# Mutating a nanobody against an Anisakis aminopeptidase

The target is puromycin-sensitive aminopeptidase from the parasitic nematode Anisakis simplex, or possibly just one domain of it.

Target sequence: MKDVKTLMSSWTKQMGFPLVSVQQTVDGNKRVLKLTQKRFIADGTADENNSVWQVPITASTSADPSVIKHRMLMKEREQEFVIEGVKPDEWLKVMM

The site comprises target strand residues V32, K69 to M72 and Q79 to I83, with E76 and R77 in a loop. The binder is a nanobody, numbered sequentially rather than by an antibody scheme.

Starting sequence: QVQLQESGGGLVQSGGSLRLSCAASRNIRIFDTMGWYRQAPGNQRELVASIDKNGNTDYVDSVKGRFTISRDIAENTVYLQMNSLNPEDTAVYYCKGLQKYPTYGIAYWGKGTQVTVSS

Predicted complex (target, then binder):
């Protein structure tokens, strides 16, 4: 991870933490992951600072469950990742 | 990080032409593939045309011979020239850029531009 300083700064210089939502769609032998993040605020008030974290995302598949095949970095409020080589009947486990 | 902004949509008579533009906020050479997709009400978003890093293009059969995808790297812009339009071409048109990494890709989408073809 070449920008470790920037990654670490997004966590150490921002109050709170991100709530990340994942929508997974099957597209043939591809998986489309639509990720969104927002600051977790227990009382539901708006995030006045428009906080965005750099969130490490990893994934493994049912074809090789013990192996993390995909290491991604979410850098934006909304981001779409495309993972190839996952059959429609396989699961994809996304970890963050 | 990357913003894609479409323009050039609108209302046009059947048989007419439109040229869509997709301006990128970064150098479009970062994209392994760029393309145009469209979505009519009640339908899934479908690929219309794509162009890769080498300039190779691909088109859905229904637009071959009528639409031309091109790019201007100096302007960071991808175009879709649409000729001989018919009402079935009515849709929201989206620009997409795909940036590939060794084990995944990142897709960037514009917000879309409406194209309406009247008979």
């Amino acid at each position: 991870m070449k920008d470790v300083k920037t990654l670490m700064s997004s966590w150490t210089k921002q109050m709170g933490f991100p709530l990340v939502s994942v929508q997974q769609t099957v597209d043939g032998n591809k998986r489309v992951l639509k990720l969104t993040q927002k600051r977790f605020i227990a009382d539901g008030t708006a995030d006045e600072n428009n906080s965005v974290w750099q969130v490490p995302i990893t994934a493994s598949t049912s074809a090789d469950p013990s192996v993390i095949k995909h290491r991604m970095l979410m850098k934006e409020r909304e981001q779409e990742f495309v993972i190839e080589g996952v059959k429609p009947d396989e699961w994809l486990k996304v970890m963050m | 990080q990357v913003q894609l902004q479409e323009s050039g949509g609108g209302l046009v008579q059947s048989g007419g032409s439109l040229r869509l533009s997709c301006a990128a906020s970064r150098n479009i050479r970062i994209f392994d593939t760029m393309g145009w997709y469209r979505q009519a009400p009640g339908n899934q978003r479908e690929l219309v045309a794509s162009i890769d890093k080498n300039g190779n293009t691909d088109y859905v059969d229904s637009v071959k011979g009528r639409f031309t995808i091109s790019r201007d790297i100096a302007e960071n812009t991808v175009y879709l020239q649409m000729n001989s339009l018919n009402p079935e071409d009515t849709a929201v048109y989206y620009c997409k850029g795909l940036q590939k990494y060794p084990t995944y890709g990142i897709a960037y989408w514009g917000k879309g531009t409406q194209v309406t073809v009247s008979s």

Initially, the binder's CDR3 loop lies along a target strand, with G105 and A107 forming backbone hydrogen bonds to target V82 and E80. All structures and outcomes here are computed predictions, so real binding may differ. Each trial is compared with the parent, the best design up to that point.

## Trial 1: Y104→F

Problem: What does removing a hydroxyl group from this CDR3 ring do?

Solution: The predicted effect is positive, and the mutation is carried forward. Both rings rest against target M72 and F81. The contacts do not change, but this greasy patch plausibly prefers a ring with no polar group to satisfy.

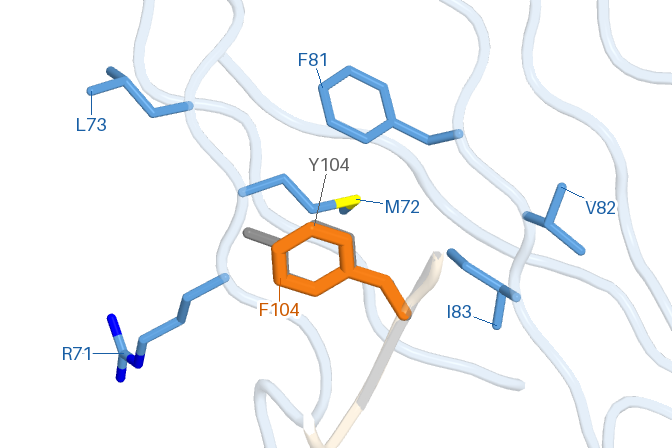
Y104→F beside target M72 and F81, with the old side chain gray, the new one orange and target residues blue. The close-ups each come from a single predicted structure, whose polar contacts are dashed; the text counts only contacts that most of the models share.

## Trial 2: F104→Y + G105→L + A107→N

Problem: How does CDR3 fare with tyrosine restored and two small residues enlarged?

Solution: The combination is predicted to be tolerated, about level with the parent, which stays. The backbone pairing survives, L105 packs against target V82, and N107 adds a hydrogen bond to target E80. Binder L98 loses target V82, and binder K100 loses its salt bridge to target E84. Gains and losses may cancel.

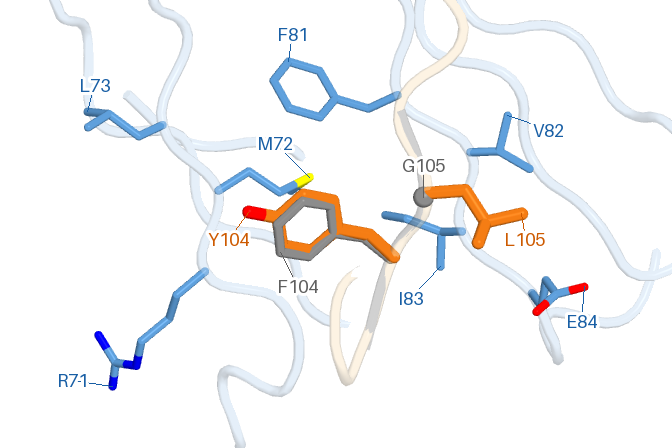
F104→Y + G105→L near target M72, F81 and V82.

## Trial 3: F104→I + G105→D + I106→P

Problem: Can isoleucine, aspartate and proline replace the middle of CDR3?

Solution: The predicted effect is strongly negative. No reliable binding arrangement emerges. The ring that covered target M72 and F81 is gone, and proline restricts a backbone that needs to pair as a strand. Either could contribute, as could the new charge.

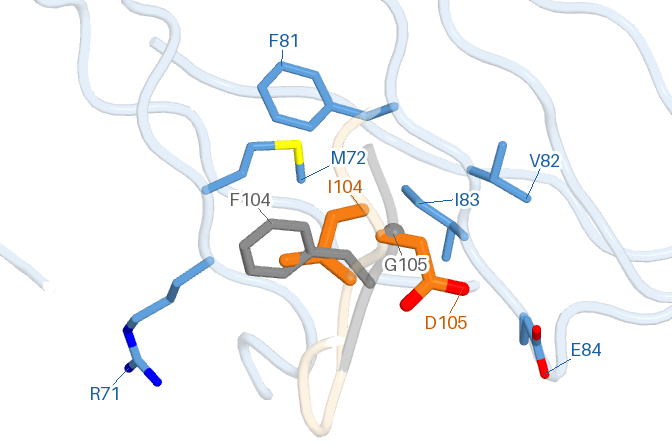
F104→I + G105→D with target M72, F81 and V82.

## Trial 4: Q99→K + P102→I + T103→D + A107→V

Problem: What follows from four CDR3 mutations, two of which add charges?

Solution: Together they are predicted to be highly damaging. Binder T103 hydrogen-bonds to the backbone of target K69, whereas D103 does not, perhaps because aspartate cannot donate to a carbonyl. V107 reaches target V82, but binder L98 loses it. Positions 99 and 102 make no lasting contact, though they could affect loop shape.

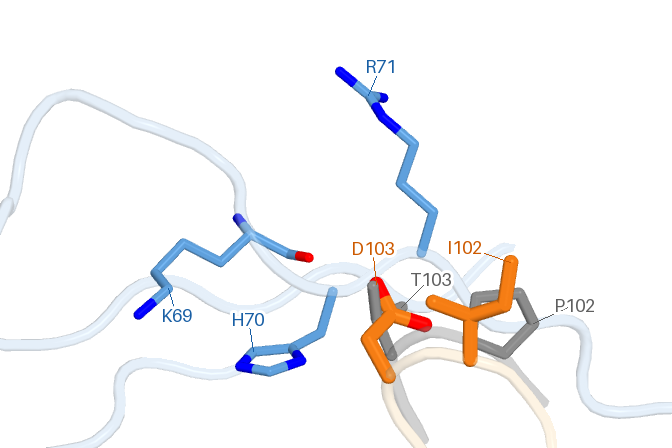
T103→D + P102→I near target K69, H70 and R71.

## Trial 5: L98→V + A107→I + Y108→F

Problem: How do three hydrophobic substitutions in CDR3 fare?

Solution: The predicted effect is very negative, and the binder's placement becomes uncertain. In the parent, L98 touches target V82, A107 sits against target E80, and Y108 only grazes target E76 and Q79. Branched side chains may fit poorly here, but no single cause can be identified.

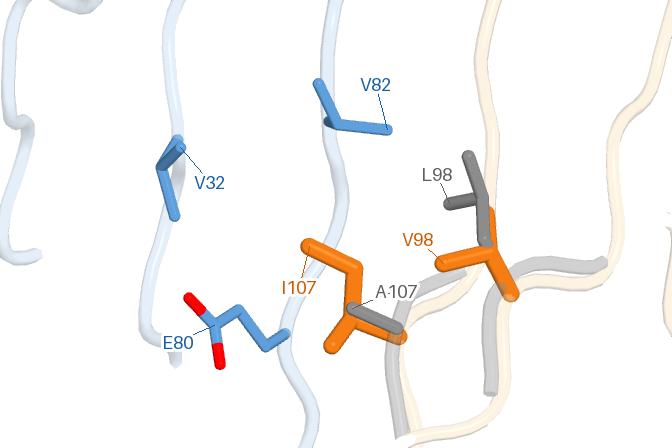
A107→I + L98→V with target V32, E80 and V82.

## Trial 6: I106→F

Problem: What happens when this CDR3 isoleucine becomes aromatic?

Solution: This mutation alone is predicted to be severely damaging. Binder I106 nestles against target F81, while the variant has no dependable docked position. The space probably suits a compact aliphatic group better than a rigid ring.

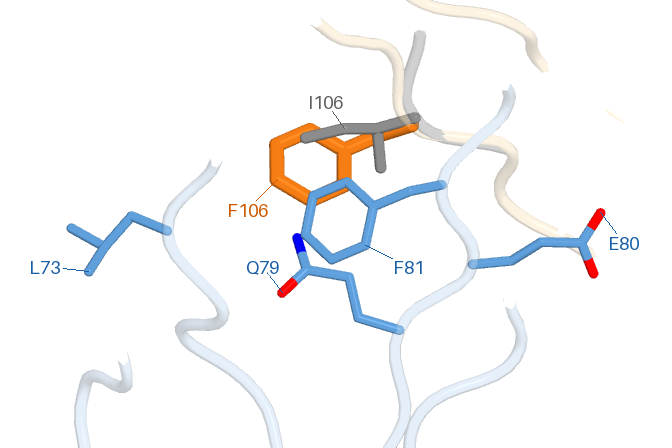
I106→F overlaid on the parent's pose, near target L73, Q79 and F81.

## Trial 7: F104→A + G105→A + Y108→L

Problem: What if CDR3 trades two rings and a glycine for aliphatic residues?

Solution: The predicted effect is sharply negative. The binder moves to another surface, where A105 pairs with the backbone of target P18 and V20, A104 touches target M96, and L108 touches target V22. Losing the ring over target M72 and F81 may have released the original pose.

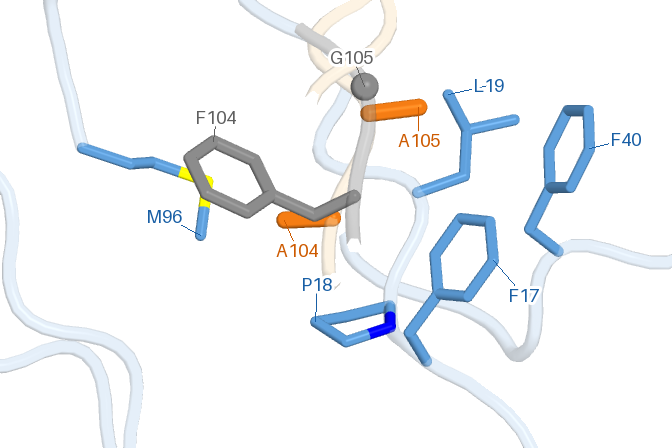
G105→A + F104→A, with parent and variant superimposed, near target P18, L19 and M96.

## Trial 8: T33→E + T103→S + G105→S + A107→R

Problem: What do a CDR1 glutamate and two serines and an arginine in CDR3 bring?

Solution: The set is predicted to be advantageous and becomes the parent. R107 keeps the backbone bond to target E80, adds a salt bridge to it, and lies against target V32 and V82. Arginine suits such a spot, having a greasy stem and a charged tip.

The serines preserve their predecessors' hydrogen bonds, and E33 makes no stable contact. Binder L98 and K100 lose their target contacts, while binder V2 gains a backbone bond to target E76. R107 is a plausible source of the gain, but is not tested alone.

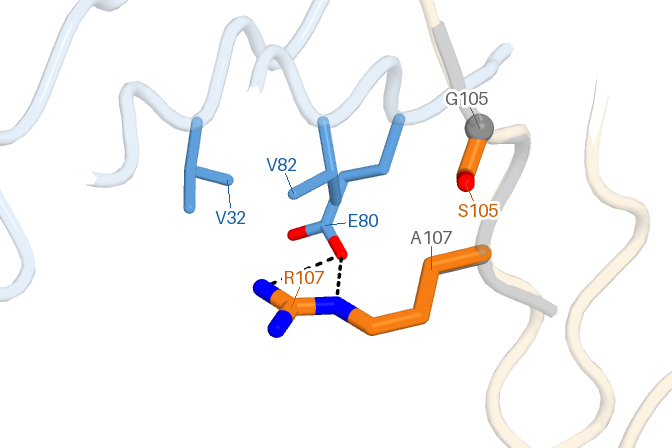
A107→R + G105→S beside target V32, E80 and V82.

## Trial 9: E33→T + S103→D + F104→Y + R107→A

Problem: How do three reversions fare alongside an aspartate in CDR3?

Solution: The predicted effect is negative. A107 gives up the salt bridge to target E80 and the packing against target V32 and V82. D103 again lacks the bond to target K69, and Y104 restores the ring disfavored in trial 1. All three may contribute.

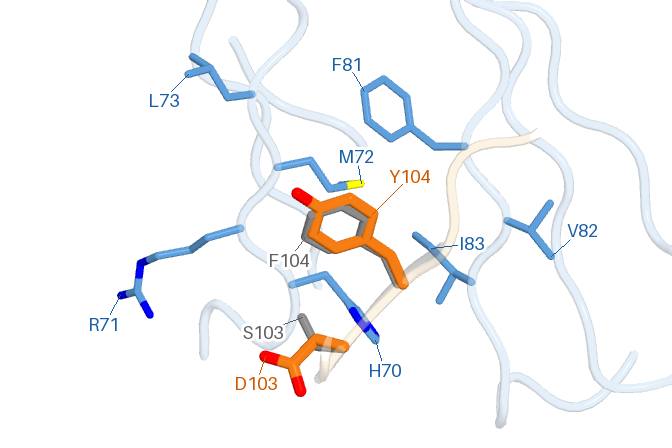
F104→Y + S103→D near target H70, M72 and F81.

## Trial 10: S103→R + S105→D + I106→V + R107→Q

Problem: What comes of rearranging CDR3's charges and shortening its isoleucine?

Solution: These mutations are predicted to be very damaging, leaving no trustworthy pose. Glutamine cannot replace arginine's salt bridge to target E80, and D105 would bring an acid near target E84. The hydroxyl at 103 and some bulk against target F81 also disappear, so the cause is unresolved.

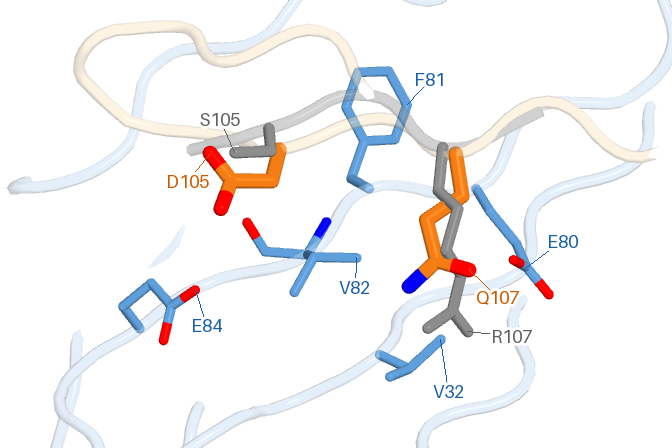
R107→Q + S105→D overlaid on the parent's pose, with target E80, V82 and E84.

## Trial 11: F31→P + D58→K + Q99→L

Problem: What does one mutation in each CDR do?

Solution: The predicted effect is positive, and all three are kept. None of these positions touches the target consistently, before or after. Elsewhere, binder Y108 now packs against and hydrogen-bonds to target E76, while binder V2 and W109 lose their bonds to target E76 and E80. The benefit may come indirectly, through loop shape or overall charge.

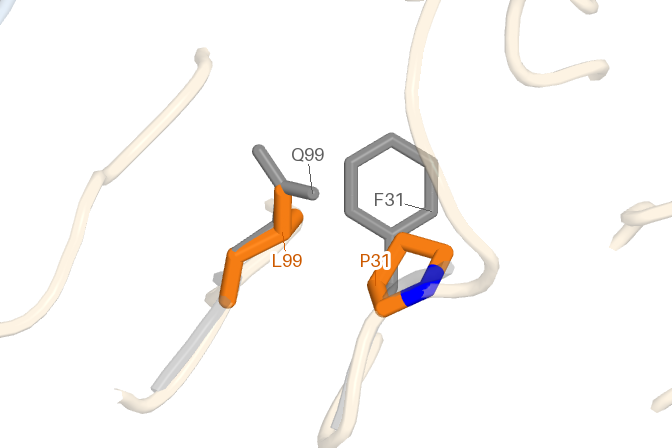
F31→P + Q99→L, with no target residue near enough to draw.

## Trial 12: S103→K + S105→P + Y108→H

Problem: Can CDR3 take lysine, proline and histidine at these positions?

Solution: The combination is predicted to be highly damaging. The binder finds no convincing position. Proline lacks the backbone NH used in strand pairing, so it could disrupt the link to target V82. K103 would also put a positive charge near target K69 and R71.

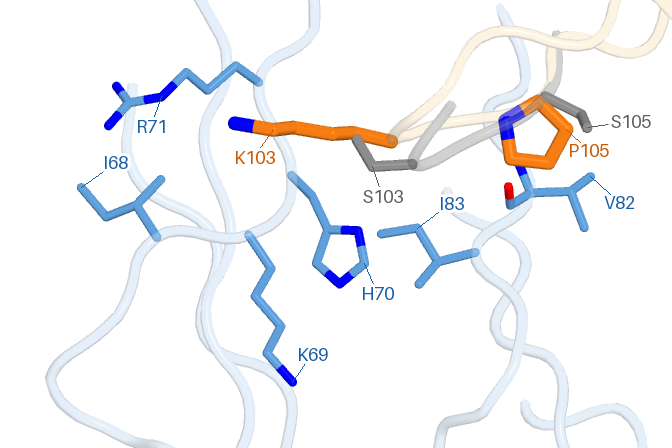
S103→K + S105→P overlaid on the parent's pose, near target K69, H70 and V82.

## Trial 13: I28→V + S103→Q + Y108→F

Problem: What happens with a smaller CDR1 residue, plus glutamine and phenylalanine in CDR3?

Solution: Here the predicted effect is negative. Q103 bonds to the backbone of both target K69 and R71, and binder W109 regains target E80, yet F108 loses its hold on target E76. Position 28 stays out of contact. The missing tyrosine hydroxyl may outweigh the additions.

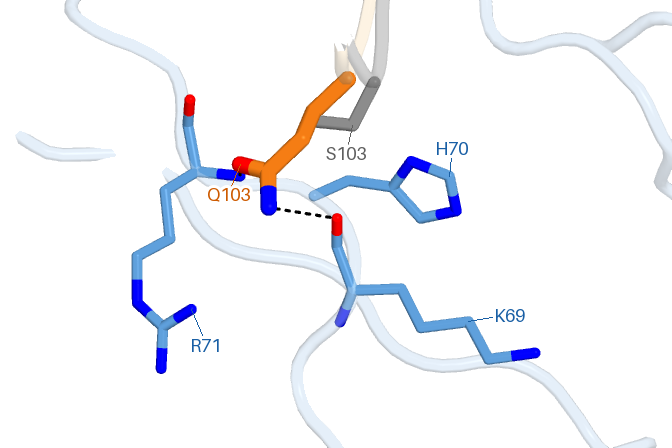
S103→Q beside target K69, H70 and R71.

## Trial 14: I28→T + R107→K + Y108→V

Problem: How does exchanging CDR3's arginine for lysine fare with two other substitutions?

Solution: The trio is predicted to be severely damaging. K107 retains the salt bridge to target E80 but no longer reaches target V32. V108 loses target E76, and binder S103 loses its bond to target K69. Keeping the charge is evidently not enough in this combination.

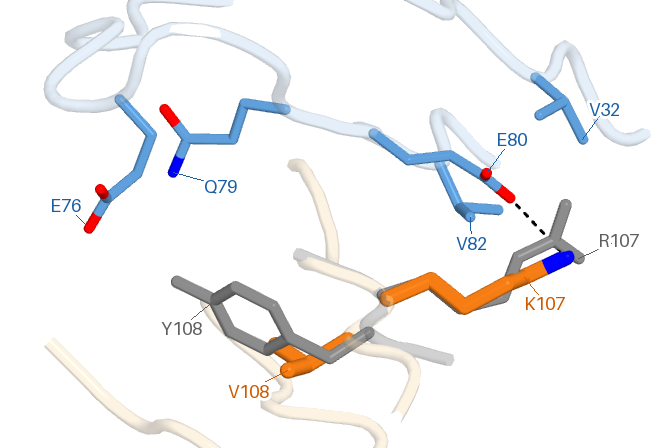
R107→K + Y108→V with target V32, E76 and E80.

## Trial 15: Y108→R

Problem: What does replacing this CDR3 tyrosine with arginine do?

Solution: The predicted effect is negative. R108 forms a salt bridge with target E76, replacing the tyrosine's hydrogen bond and packing. A flexible ion pair, probably exposed to water, seems to be worth less than a ring that both bonds to and covers the glutamate.

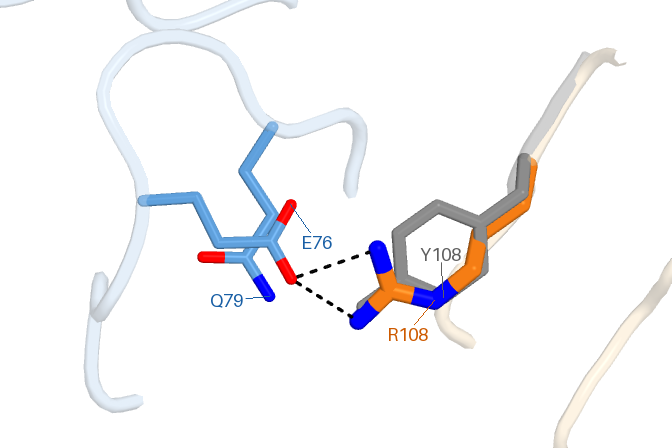
Y108→R beside target E76 and Q79.

## Trial 16: E33→T + K58→N + Y101→L + S103→D

Problem: What results from four mutations spread across the CDRs?

Solution: They are predicted to be very damaging. D103 once more fails to bond to the backbone of target K69, and binder Y108 comes away from target E76. The other three positions have no persistent target contact. Aspartate is a recurring suspect, although it never appears alone.

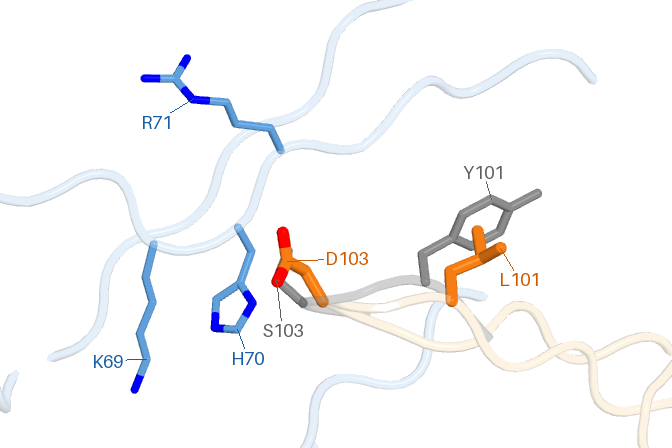
S103→D + Y101→L near target K69, H70 and R71.

## Trial 17: S103→N + S105→M + R107→N

Problem: How does CDR3 respond to two asparagines and a methionine?

Solution: The predicted effect is negative. The binder relocates to the surface seen in trial 7. M105 packs against target F17, L19 and F40, and N107 pairs with the backbone of target V20 and V22. Methionine may favor this other hydrophobic patch once the arginine anchor is gone.

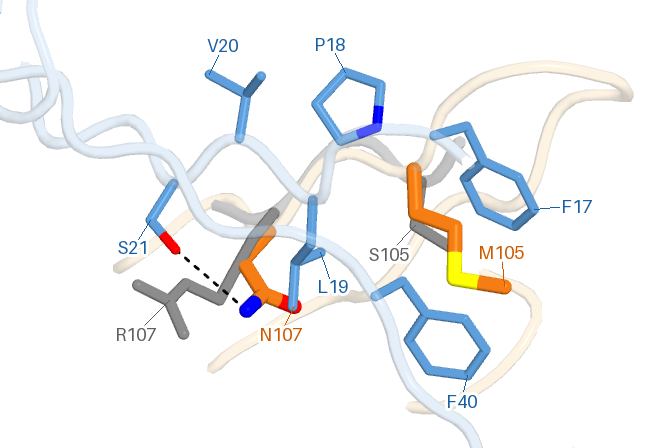
R107→N + S105→M, with parent and variant superimposed, near target F17, L19 and S21.

## Trial 18: S105→R

Problem: What happens when this CDR3 serine alone becomes arginine?

Solution: The mutation is predicted to be highly damaging. R105 keeps the backbone bond to target V82 and gains a salt bridge to target E84. However, binder S103 loses its bond to target K69, and binder R107 stops packing against target E80. Reaching for the new partner may pull the loop out of place. Bulk alone is a doubtful explanation, since leucine was tolerated within trial 2.

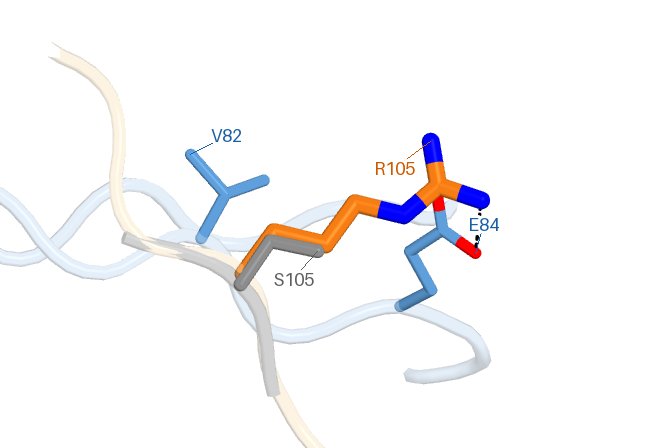
S105→R beside target V82 and E84.

## What this target wants from a binder

The best design comes from trial 11 and carries F31→P + T33→E + D58→K + Q99→L + T103→S + Y104→F + G105→S + A107→R. It is predicted to be far better than the start, with a confidently modelled interface.

Final sequence: QVQLQESGGGLVQSGGSLRLSCAASRNIRIPDEMGWYRQAPGNQRELVASIDKNGNTKYVDSVKGRFTISRDIAENTVYLQMNSLNPEDTAVYYCKGLLKYPSFSIRYWGKGTQVTVSS

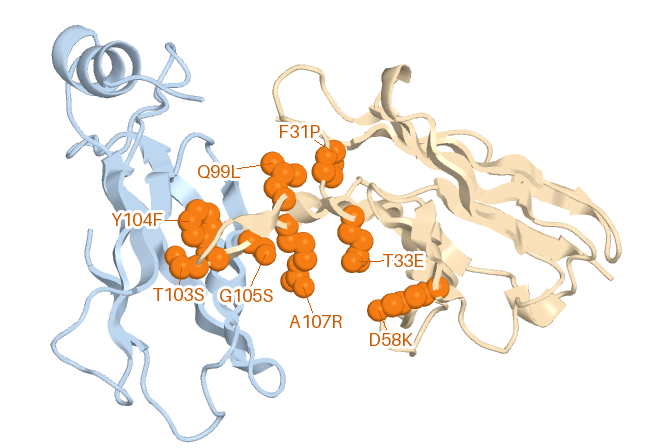
The whole final complex, with the target pale blue, the binder pale orange and side chains that differ from the start as orange spheres.

The predictions favor a CDR3 that pairs with the target strand at E80 and V82, with binder positions 103 to 108 carrying the interface. They favor serine or threonine at 103 to bond with the backbone of target K69, phenylalanine at 104 over target M72 and F81, and serine or glycine at 105. Beyond these, they favor isoleucine at 106 against target F81, arginine at 107 spanning target V32, E80 and V82, and tyrosine at 108 against target E76. The evidence for 103 and 107 comes only from combined mutations.

The predictions most directly disfavor F106, R105 and, less severely, R108 and Y104 in the binder. Combinations also argue against aspartate at 103 or 105, proline at 105 or 106, and removing the ring at 104. An extra salt bridge is not favored when it costs the packing and hydrogen bonds already in place.